The target was dihydrofolate reductase from Desulfuromonadales.

Target sequence: MLISIIVAMAQNRVIGRDGDMPWHLPADLQRFKQITMGQTLLMGRKTYQSIGRPLPGRKTIILSRNPGFSVAGCRVVSTLVEGISACQTEQLFICGGEEVFRQALQLAEKIYLTELLQEVEGDTFFPQLPTGHFHASHSEELVDNDQPCRYSILEKITTRA

Starting nanobody, numbered sequentially along the chain: QVQLQESGGGLVQAGGSLRLSCAASGTNRRISRMGWYRQAPGKEREFVATIRRSGSTKYADSVKGRFTISRDNAKNTVYLQMNSLKPEDTAVYYCAVTLGIYDLTEYWGQGTQVTVSS

Backbone model:
Amino acid sequence: MLISIIVAMAQNRVIGRDGDMPWHLPADLQRFKQITMGQTLLMGRKTYQSIGRPLPGRKTIILSRNPGFSVAGCRVVSTLVEGISACQTEQLFICGGEEVFRQALQLAEKIYLTELLQEVEGDTFFPQLPTGHFHASHSEELVDNDQPCRYSILEKITTRA
Amino acid sequence: QVQLQESGGGLVQAGGSLRLSCAASGTNRRISRMGWYRQAPGKEREFVATIRRSGSTKYADSVKGRFTISRDNAKNTVYLQMNSLKPEDTAVYYCAVTLGIYDLTEYWGQGTQVTVSS
């Protein structure tokens, strides 16, 4: 089972503002769907609330420390490790928010990263990557809804030999 | 199911102003993006303006500086203030929304007619 992060961020690393993504990138949304279809999404409770339903064709695991929190059709877990253990698909995609990303960077093997090449005001951020831990196996520049972006696939540099 | 009700259309002289409204009902989900589109007779539907829950906006070049989009999140309502109207702004104006930050489904209103006379 492969643990991946999937994220879109602005040039100043903003990932959200007031429970929303402060941009509209329709090609990126289609790519998110294509990459994650048939797999499992893991997210924090606030990210789930911003989506508002389980996305069709994907299993949903919600990370919440509130023992009373439940959502029909979703698995609710209290730790990231519990969420990883509950995944029954070939890939687990961690898709936010900020605190869940921070924990996931220690475990993720791949990062699907879209960068909007402008600064945006926001209140949540994608954490800095640990230096020397990831390398780009794919990188391309593109324009999405008239906005310049960079799309990258980053893979963990393994030290096991 | 989400229902969208447009209002505020009508007949106006060139140079005049109109304010369109669109109220969304029938959902407890957050409305992430609200927008306006228009279709003139014999033409393809075209983008006019969009606004996100965060306040981020985008406008078609043909309306920049003349049209202003705004929203009232408490009322789930989006507005389009149309100033300095021209005969080429004549169209049926449609409201459209999306509910979630990763949800591709769009919901559309039935439209309201705007007619700008010379």
């Amino acid at each position: 089972m492969l643990i991946s992060i999937i994220v879109a961020m602005a040039q100043n690393r903003v990932i959200g503002r007031d429970g929303d993504m402060p941009w509209h990138l329709p090609a990126d949304l289609q790519r998110f769907k294509q990459i994650t279809m048939g797999q499992t999404l893991l997210m924090g409770r606030k990210t789930y609330q911003s989506i508002g339903r389980p996305l069709p064709g994907r299993k949903t695991i919600i990370l919440s420390r509130n023992p009373g929190f439940s959502v029909a059709g979703c698995r609710v877990v209290s730790t990231l490790v519990e969420g990883i253990s509950a995944c029954q698909t070939e890939q687990l995609f961690i898709c936010g928010g900020e605190e869940v990303f921070r924990q996931a960077l220690q475990l993720a093997e791949k990062i699907y990263l879209t960068e909007l090449l402008q600064e945006v005001e926001g209140d949540t951020f994608f954490p800095q990557l640990p230096t020397g831990h990831f390398h780009a196996s794919h990188s391309e520049e593109l324009v999405d809804n008239d906005q310049p972006c960079r799309y990258s696939i980053l893979e963990k540099i393994t030290t096991r030999a | 199911q989400v229902q969208l009700q447009e209002s505020g259309g009508g007949l106006v002289q060139a140079g005049g102003s109109l304010r369109l409204s669109c109220a969304a009902s029938g959902t407890n989900r957050r409305i992430s993006r609200m927008g306006w589109y228009r279709q003139a007779p014999g033409k393809e539907r075209e983008f006019v303006a969009t606004i996100r829950r965060s306040g981020s906006t985008k406008y078609a070049d043909s309306v920049k500086g003349r049209f202003t989009i705004s929203r009232d999140n408490a009322k789930n309502t989006v507005y389009l203030q149309m100033n300095s109207l021209k005969p080429e702004d004549t169209a049926v104006y449609y409201c459209a929304v999306t509910l979630g930050i990763y949800d591709l489904t769009e919901y559309w209103g039935q439209g309201t007619q705007v007619t700008v006379s010379s």

All structures and binding outcomes described here were computed rather than measured.

## Variant 1: R30K, R52Q, S54M

In the starting binder, R30 in CDR1 hydrogen-bonded to target G19 and S50. In CDR2, R52 paired with target D20 and bonded to the M21 and W23 backbone, while S54 contacted target R17, D20 and P22. Predicted affinity rose, and this variant became the baseline. K30 only grazed target D18, Q52 rested against target H24, and M54 against target R17. Binder R53 gained a salt bridge to target D20, which may have offset the lost polar contacts.

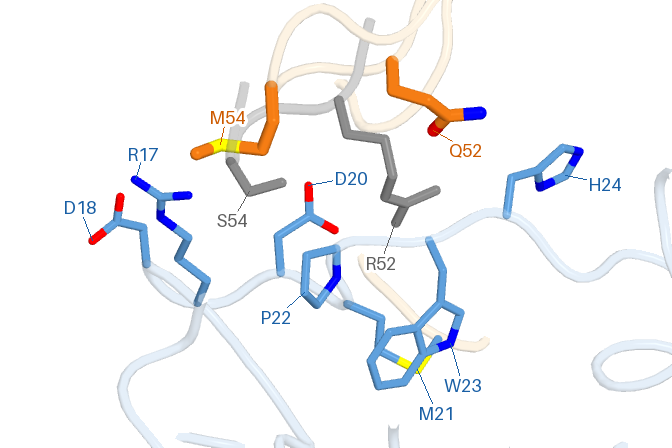
S54M and R52Q near target R17, D20 and H24, with old side chains in gray, new ones in orange and target residues in blue. The close-ups each come from a single predicted structure, whose polar contacts are dashed; a bond that most other predictions lack is treated as absent in the text.

## Variant 2: Q52Y, G100K, Y102V

Binder Q52 lay against target H24. In CDR3, G100 brushed target S50 and I51, and Y102 sat among target M21, F32 and I51. Computed binding went down sharply, and no reliable complex emerged. Crowding at position 100 or loss of the aromatic ring at 102 could have been responsible.

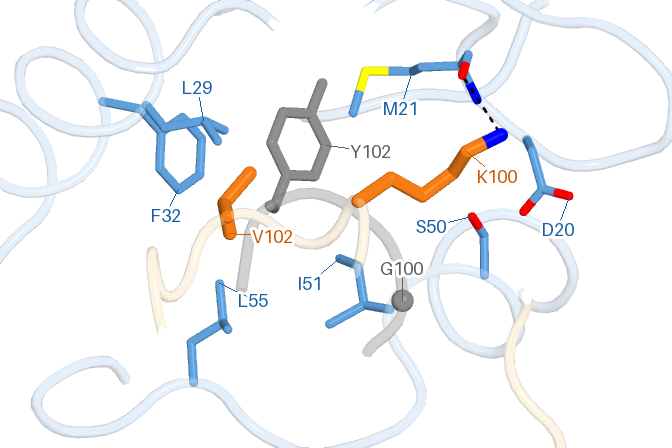
Y102V and G100K beside target M21, F32, S50 and I51.

## Variant 3: I101S, T105I

Binder I101 contacted target D20, M21, S50 and I51 and shared a main-chain hydrogen bond with S50, while T105 hydrogen-bonded to target R53. The pair was predicted to be severely damaging, and the binder could not be placed with confidence. Serine offers little nonpolar surface and isoleucine lacks a hydroxyl, so either edit may have removed something useful.

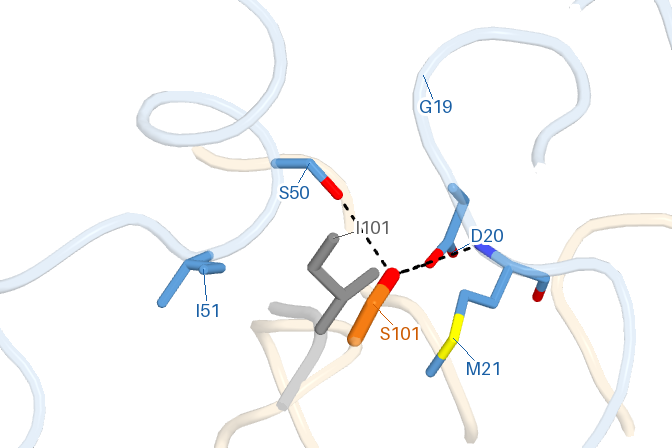
I101S beside target D20, M21, S50 and I51.

## Variant 4: R33W, L99V

Binder R33 in CDR1 leaned on and hydrogen-bonded to target H24, whereas L99 in CDR3 scarcely reached target I51. Predicted affinity fell steeply. W33 kept both interactions with H24, V99 made no lasting contact, and binder R53 lost its hydrogen bond to target D18. These modest shifts did not explain so large a loss.

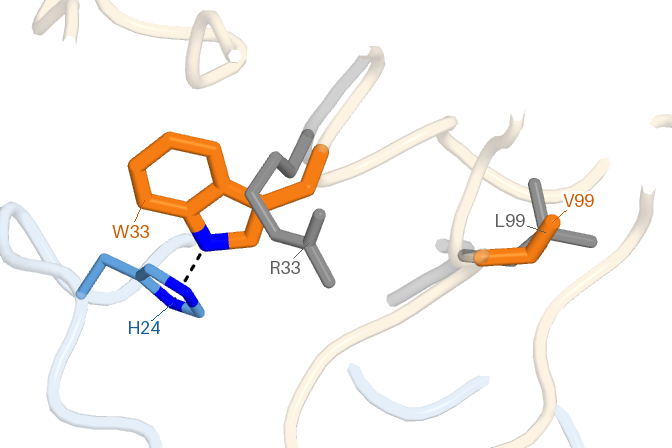
R33W and L99V with target H24.

## Variant 5: I101V, Y102Q

Together, binder I101 and Y102 covered the nonpolar patch of target M21, F32 and I51. The modelled interface deteriorated greatly, leaving no dependable pose. A shorter side chain beside a polar amide probably covered this patch poorly.

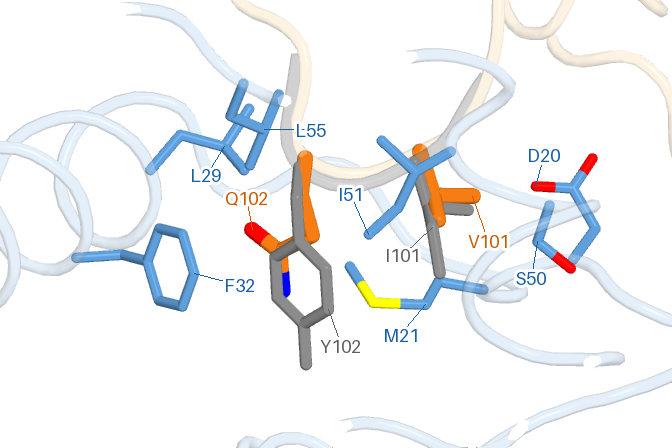
I101V and Y102Q among target M21, F32 and I51.

## Variant 6: S32K, I101Y

Binder S32 in CDR1 had no stable partner, while I101 lay between target D20, M21, S50 and I51. The edits were predicted to be deleterious. K32 formed a salt bridge with target D20, and Y101 reached target W23 and L29, keeping the main-chain bond to S50 but no longer packing against S50 or I51. The added contacts apparently did not compensate for those displaced.

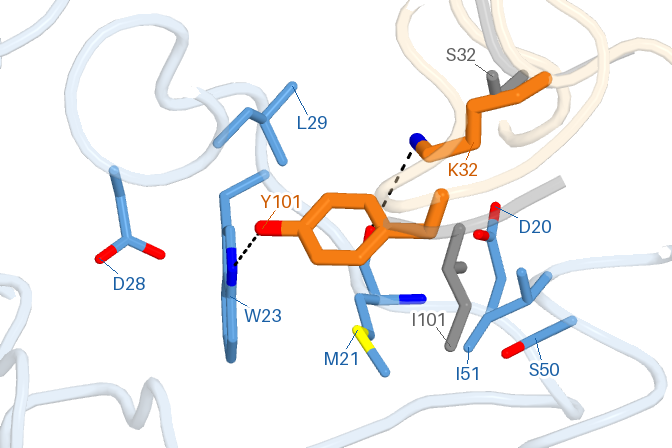
I101Y and S32K near target D20, M21, W23 and L29.

## Variant 7: Q52R, Y102L

Binder Q52 touched target H24, and Y102 touched target M21, F32 and I51. Computed binding went down markedly. R52 recovered its original contacts, including the salt bridge to target D20, while binder R53 lost its own. L102 kept the tyrosine's three partners. Competition between the arginines and a poorer fit of leucine were both plausible causes.

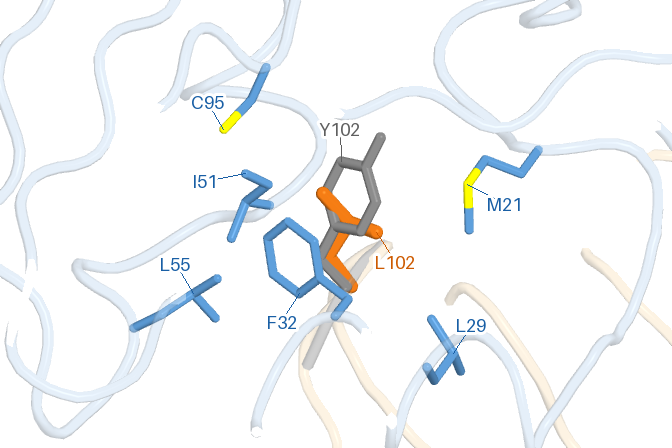
Y102L among target M21, F32 and I51.

## Variant 8: R29Q, D103W

Binder R29 in CDR1 hydrogen-bonded to the target I51 backbone and lay along G52 and R53. Binder D103 formed a salt bridge with that same arginine and touched target L55. Predicted affinity fell substantially, with no credible binding mode. Loss of the charge pair may have contributed, although the edits were not separated.

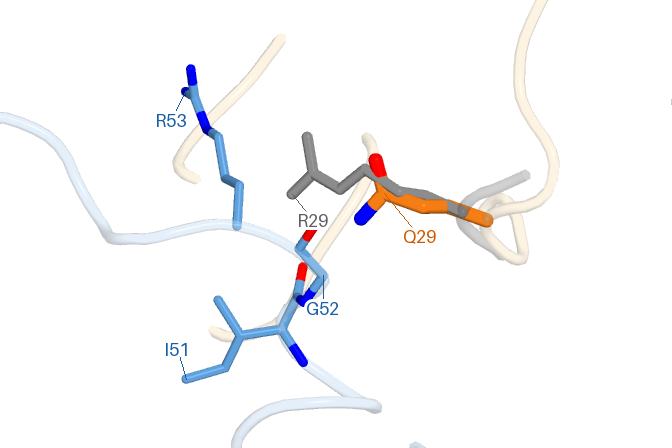
R29Q near target I51, G52 and R53, with the variant superimposed on the baseline's pose.

## Variant 9: K30R, Q52I

Binder K30 made only glancing contact with target D18, and Q52 rested on target H24. The modelled interface improved, and both edits entered the baseline. The restored R30 bonded to the target D18 backbone and paired with D20, while I52 spanned target W23 and H24. Arginine's reach probably suited the acidic loop, and isoleucine the neighbouring rings.

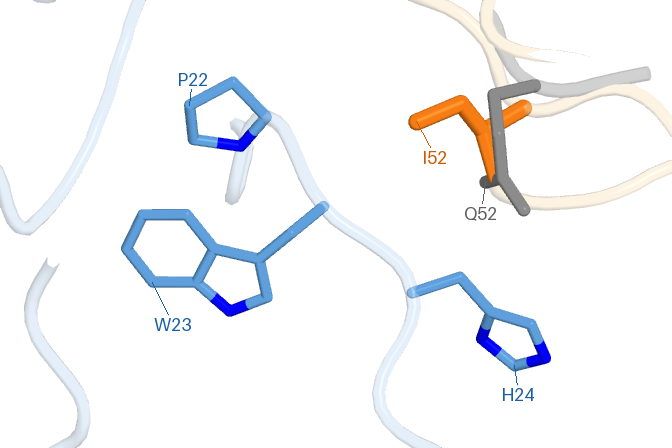
Q52I beside target P22, W23 and H24.

## Variant 10: L99K, Y102N

Binder L99 lightly touched target I51, at the patch occupied by Y102. This combination was predicted to be strongly deleterious and gave no trustworthy complex. A new charge and a small polar residue were presumably ill suited to such nonpolar surroundings.

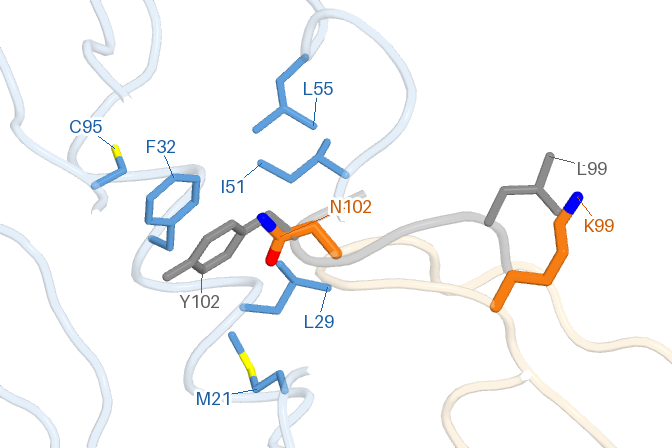
Y102N and L99K near target M21, F32 and I51.

## Variant 11: R30F, R53E, Y107F

Binder R30 and R53 each bonded to the target D18 backbone and paired with D20, while Y107 in CDR3 grazed target R53. Computed binding went far down. F30 merely lay against target D20, E53 brought a negative charge close to it, and F107 had no persistent contact. Exchanging two salt bridges for repulsion was the likeliest cause.

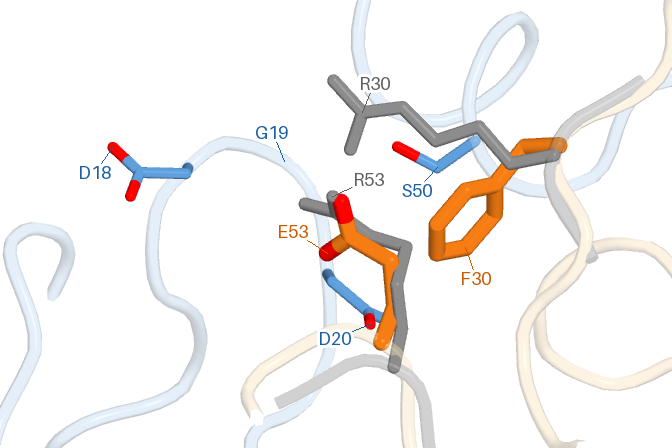
R30F and R53E beside target D18, G19 and D20.

## Variant 12: R29V, G100R

Binder R29 ran along target I51, G52 and R53, and G100 just reached target S50 and I51. Predicted affinity fell sharply, and the binder's position became uncertain. As in variant 2, a long side chain may not have fitted in place of glycine, but valine also could not supply the hydrogen bond of the arginine side chain.

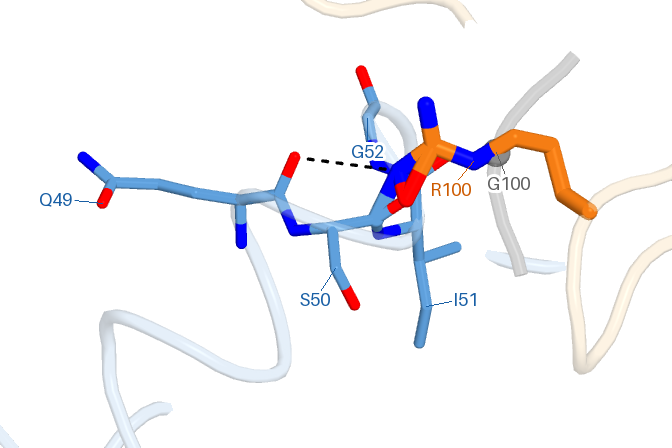
G100R near target Q49, S50, I51 and G52.

## Variant 13: R53K, M54E, Y107Q

Binder R53 engaged target D18 and D20, M54 lay against target R17 and P22, and Y107 brushed target R53. The modelled interface deteriorated. K53 kept the salt bridge but lost the backbone bond to target D18, E54 touched only target P22, and Q107 had no steady partner. Thinner contact with this target loop probably accounted for the decline.

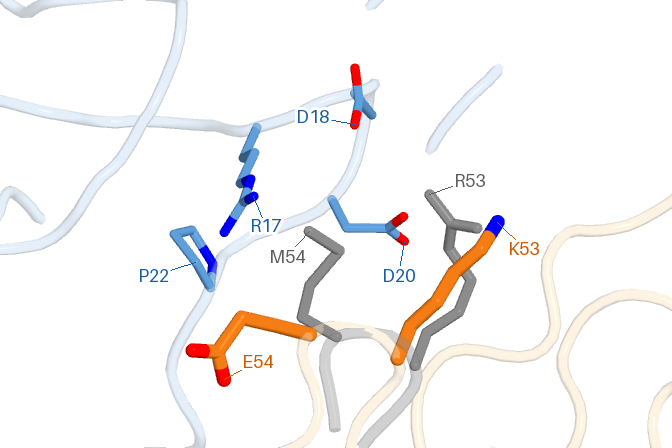
M54E and R53K beside target R17, D18, D20 and P22.

## Variant 14: M54E, I101L, Y107Q

The edits at binder M54 and Y107 recurred, now with one at I101, which contacted target M21, S50 and I51. The set was predicted to be highly damaging. E54 and Q107 behaved as before, and L101 retained isoleucine's contacts while adding target D20. The larger loss than in variant 13 suggested that side-chain shape mattered at 101, although the two variants also differed at binder position 53.

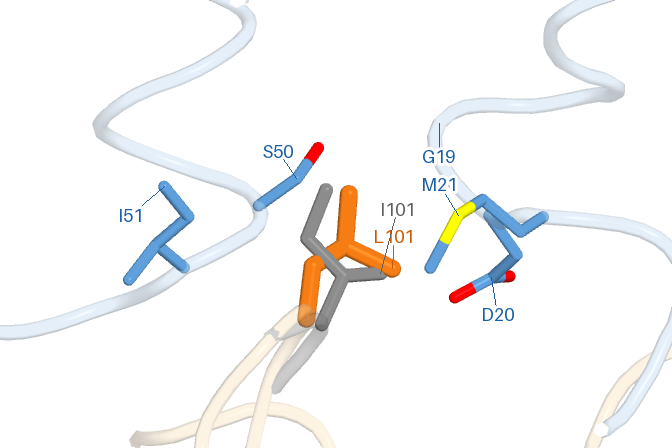
I101L among target D20, M21, S50 and I51.

## Variant 15: R33L, L104I

Binder R33 hydrogen-bonded to target H24, and L104 in CDR3 met the target helix at L29, Q30 and K33. Computed binding went up, making this the new baseline. L33 stayed against target H24 without the hydrogen bond, I104 retained target L29 and K33, and binder K58 gained packing against target N145. Nonpolar contact with H24 may have sufficed, but neither edit could be credited alone.

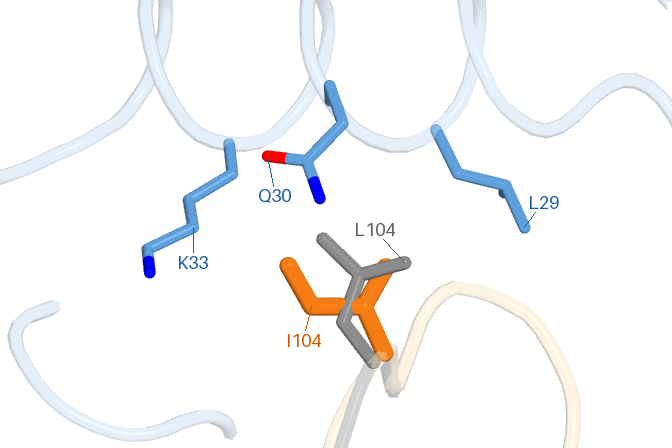
L104I beside target L29, Q30 and K33.

## Variant 16: Y102M, D103E, I104H

Binder Y102 occupied the nonpolar patch, D103 contacted target R53 and L55, and I104 touched target L29 and K33. Predicted affinity fell heavily. M102 lost target M21, and E103 kept the salt bridge but lost target L55. H104 added hydrogen bonds to target L29 and Q30, which seemingly could not make up for the reduced packing.

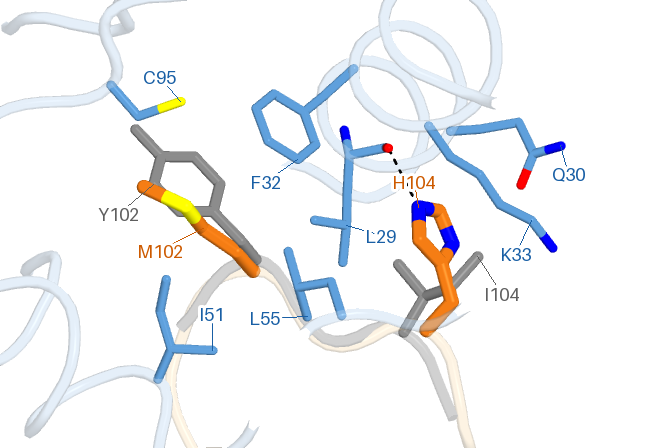
Y102M and I104H near target L29, Q30, F32, K33 and I51.

## The final design and the target's preferences

Variant 15 was the best design, with a predicted affinity far above that of the starting nanobody. It carried R33L, R52I, S54M and L104I, position 30 having returned to arginine.

Final sequence: QVQLQESGGGLVQAGGSLRLSCAASGTNRRISLMGWYRQAPGKEREFVATIIRMGSTKYADSVKGRFTISRDNAKNTVYLQMNSLKPEDTAVYYCAVTLGIYDITEYWGQGTQVTVSS

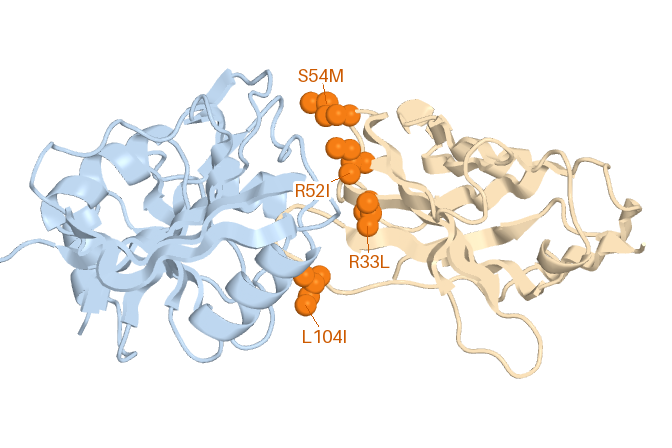
The final complex, with the target in pale blue, the binder in pale orange and side chains differing from the start as orange spheres.

Because edits always came in groups, the preferences of single positions remained inferences. The predictions favored a CDR3 built around I101 and Y102, covering target M21, F32 and I51 and bonding to the S50 backbone. Every variant altering either residue lost computed binding, even when the replacement was conservative. Nearby, they favored keeping glycine at binder position 100, R29 against the target I51 backbone, and D103 and T105 as polar partners for target R53.

Along the target loop from R17 to H24, the predictions favored arginines at binder positions 30 and 53 facing target D20, with nonpolar side chains at binder positions 33, 52 and 54. An aliphatic residue at binder position 104 suited the target helix. They disfavored variants that placed negative charge near target D20, bulk at binder position 100, or small or polar side chains at 101 and 102, and extra hydrogen bonds did not rescue designs in which that central packing had been disturbed.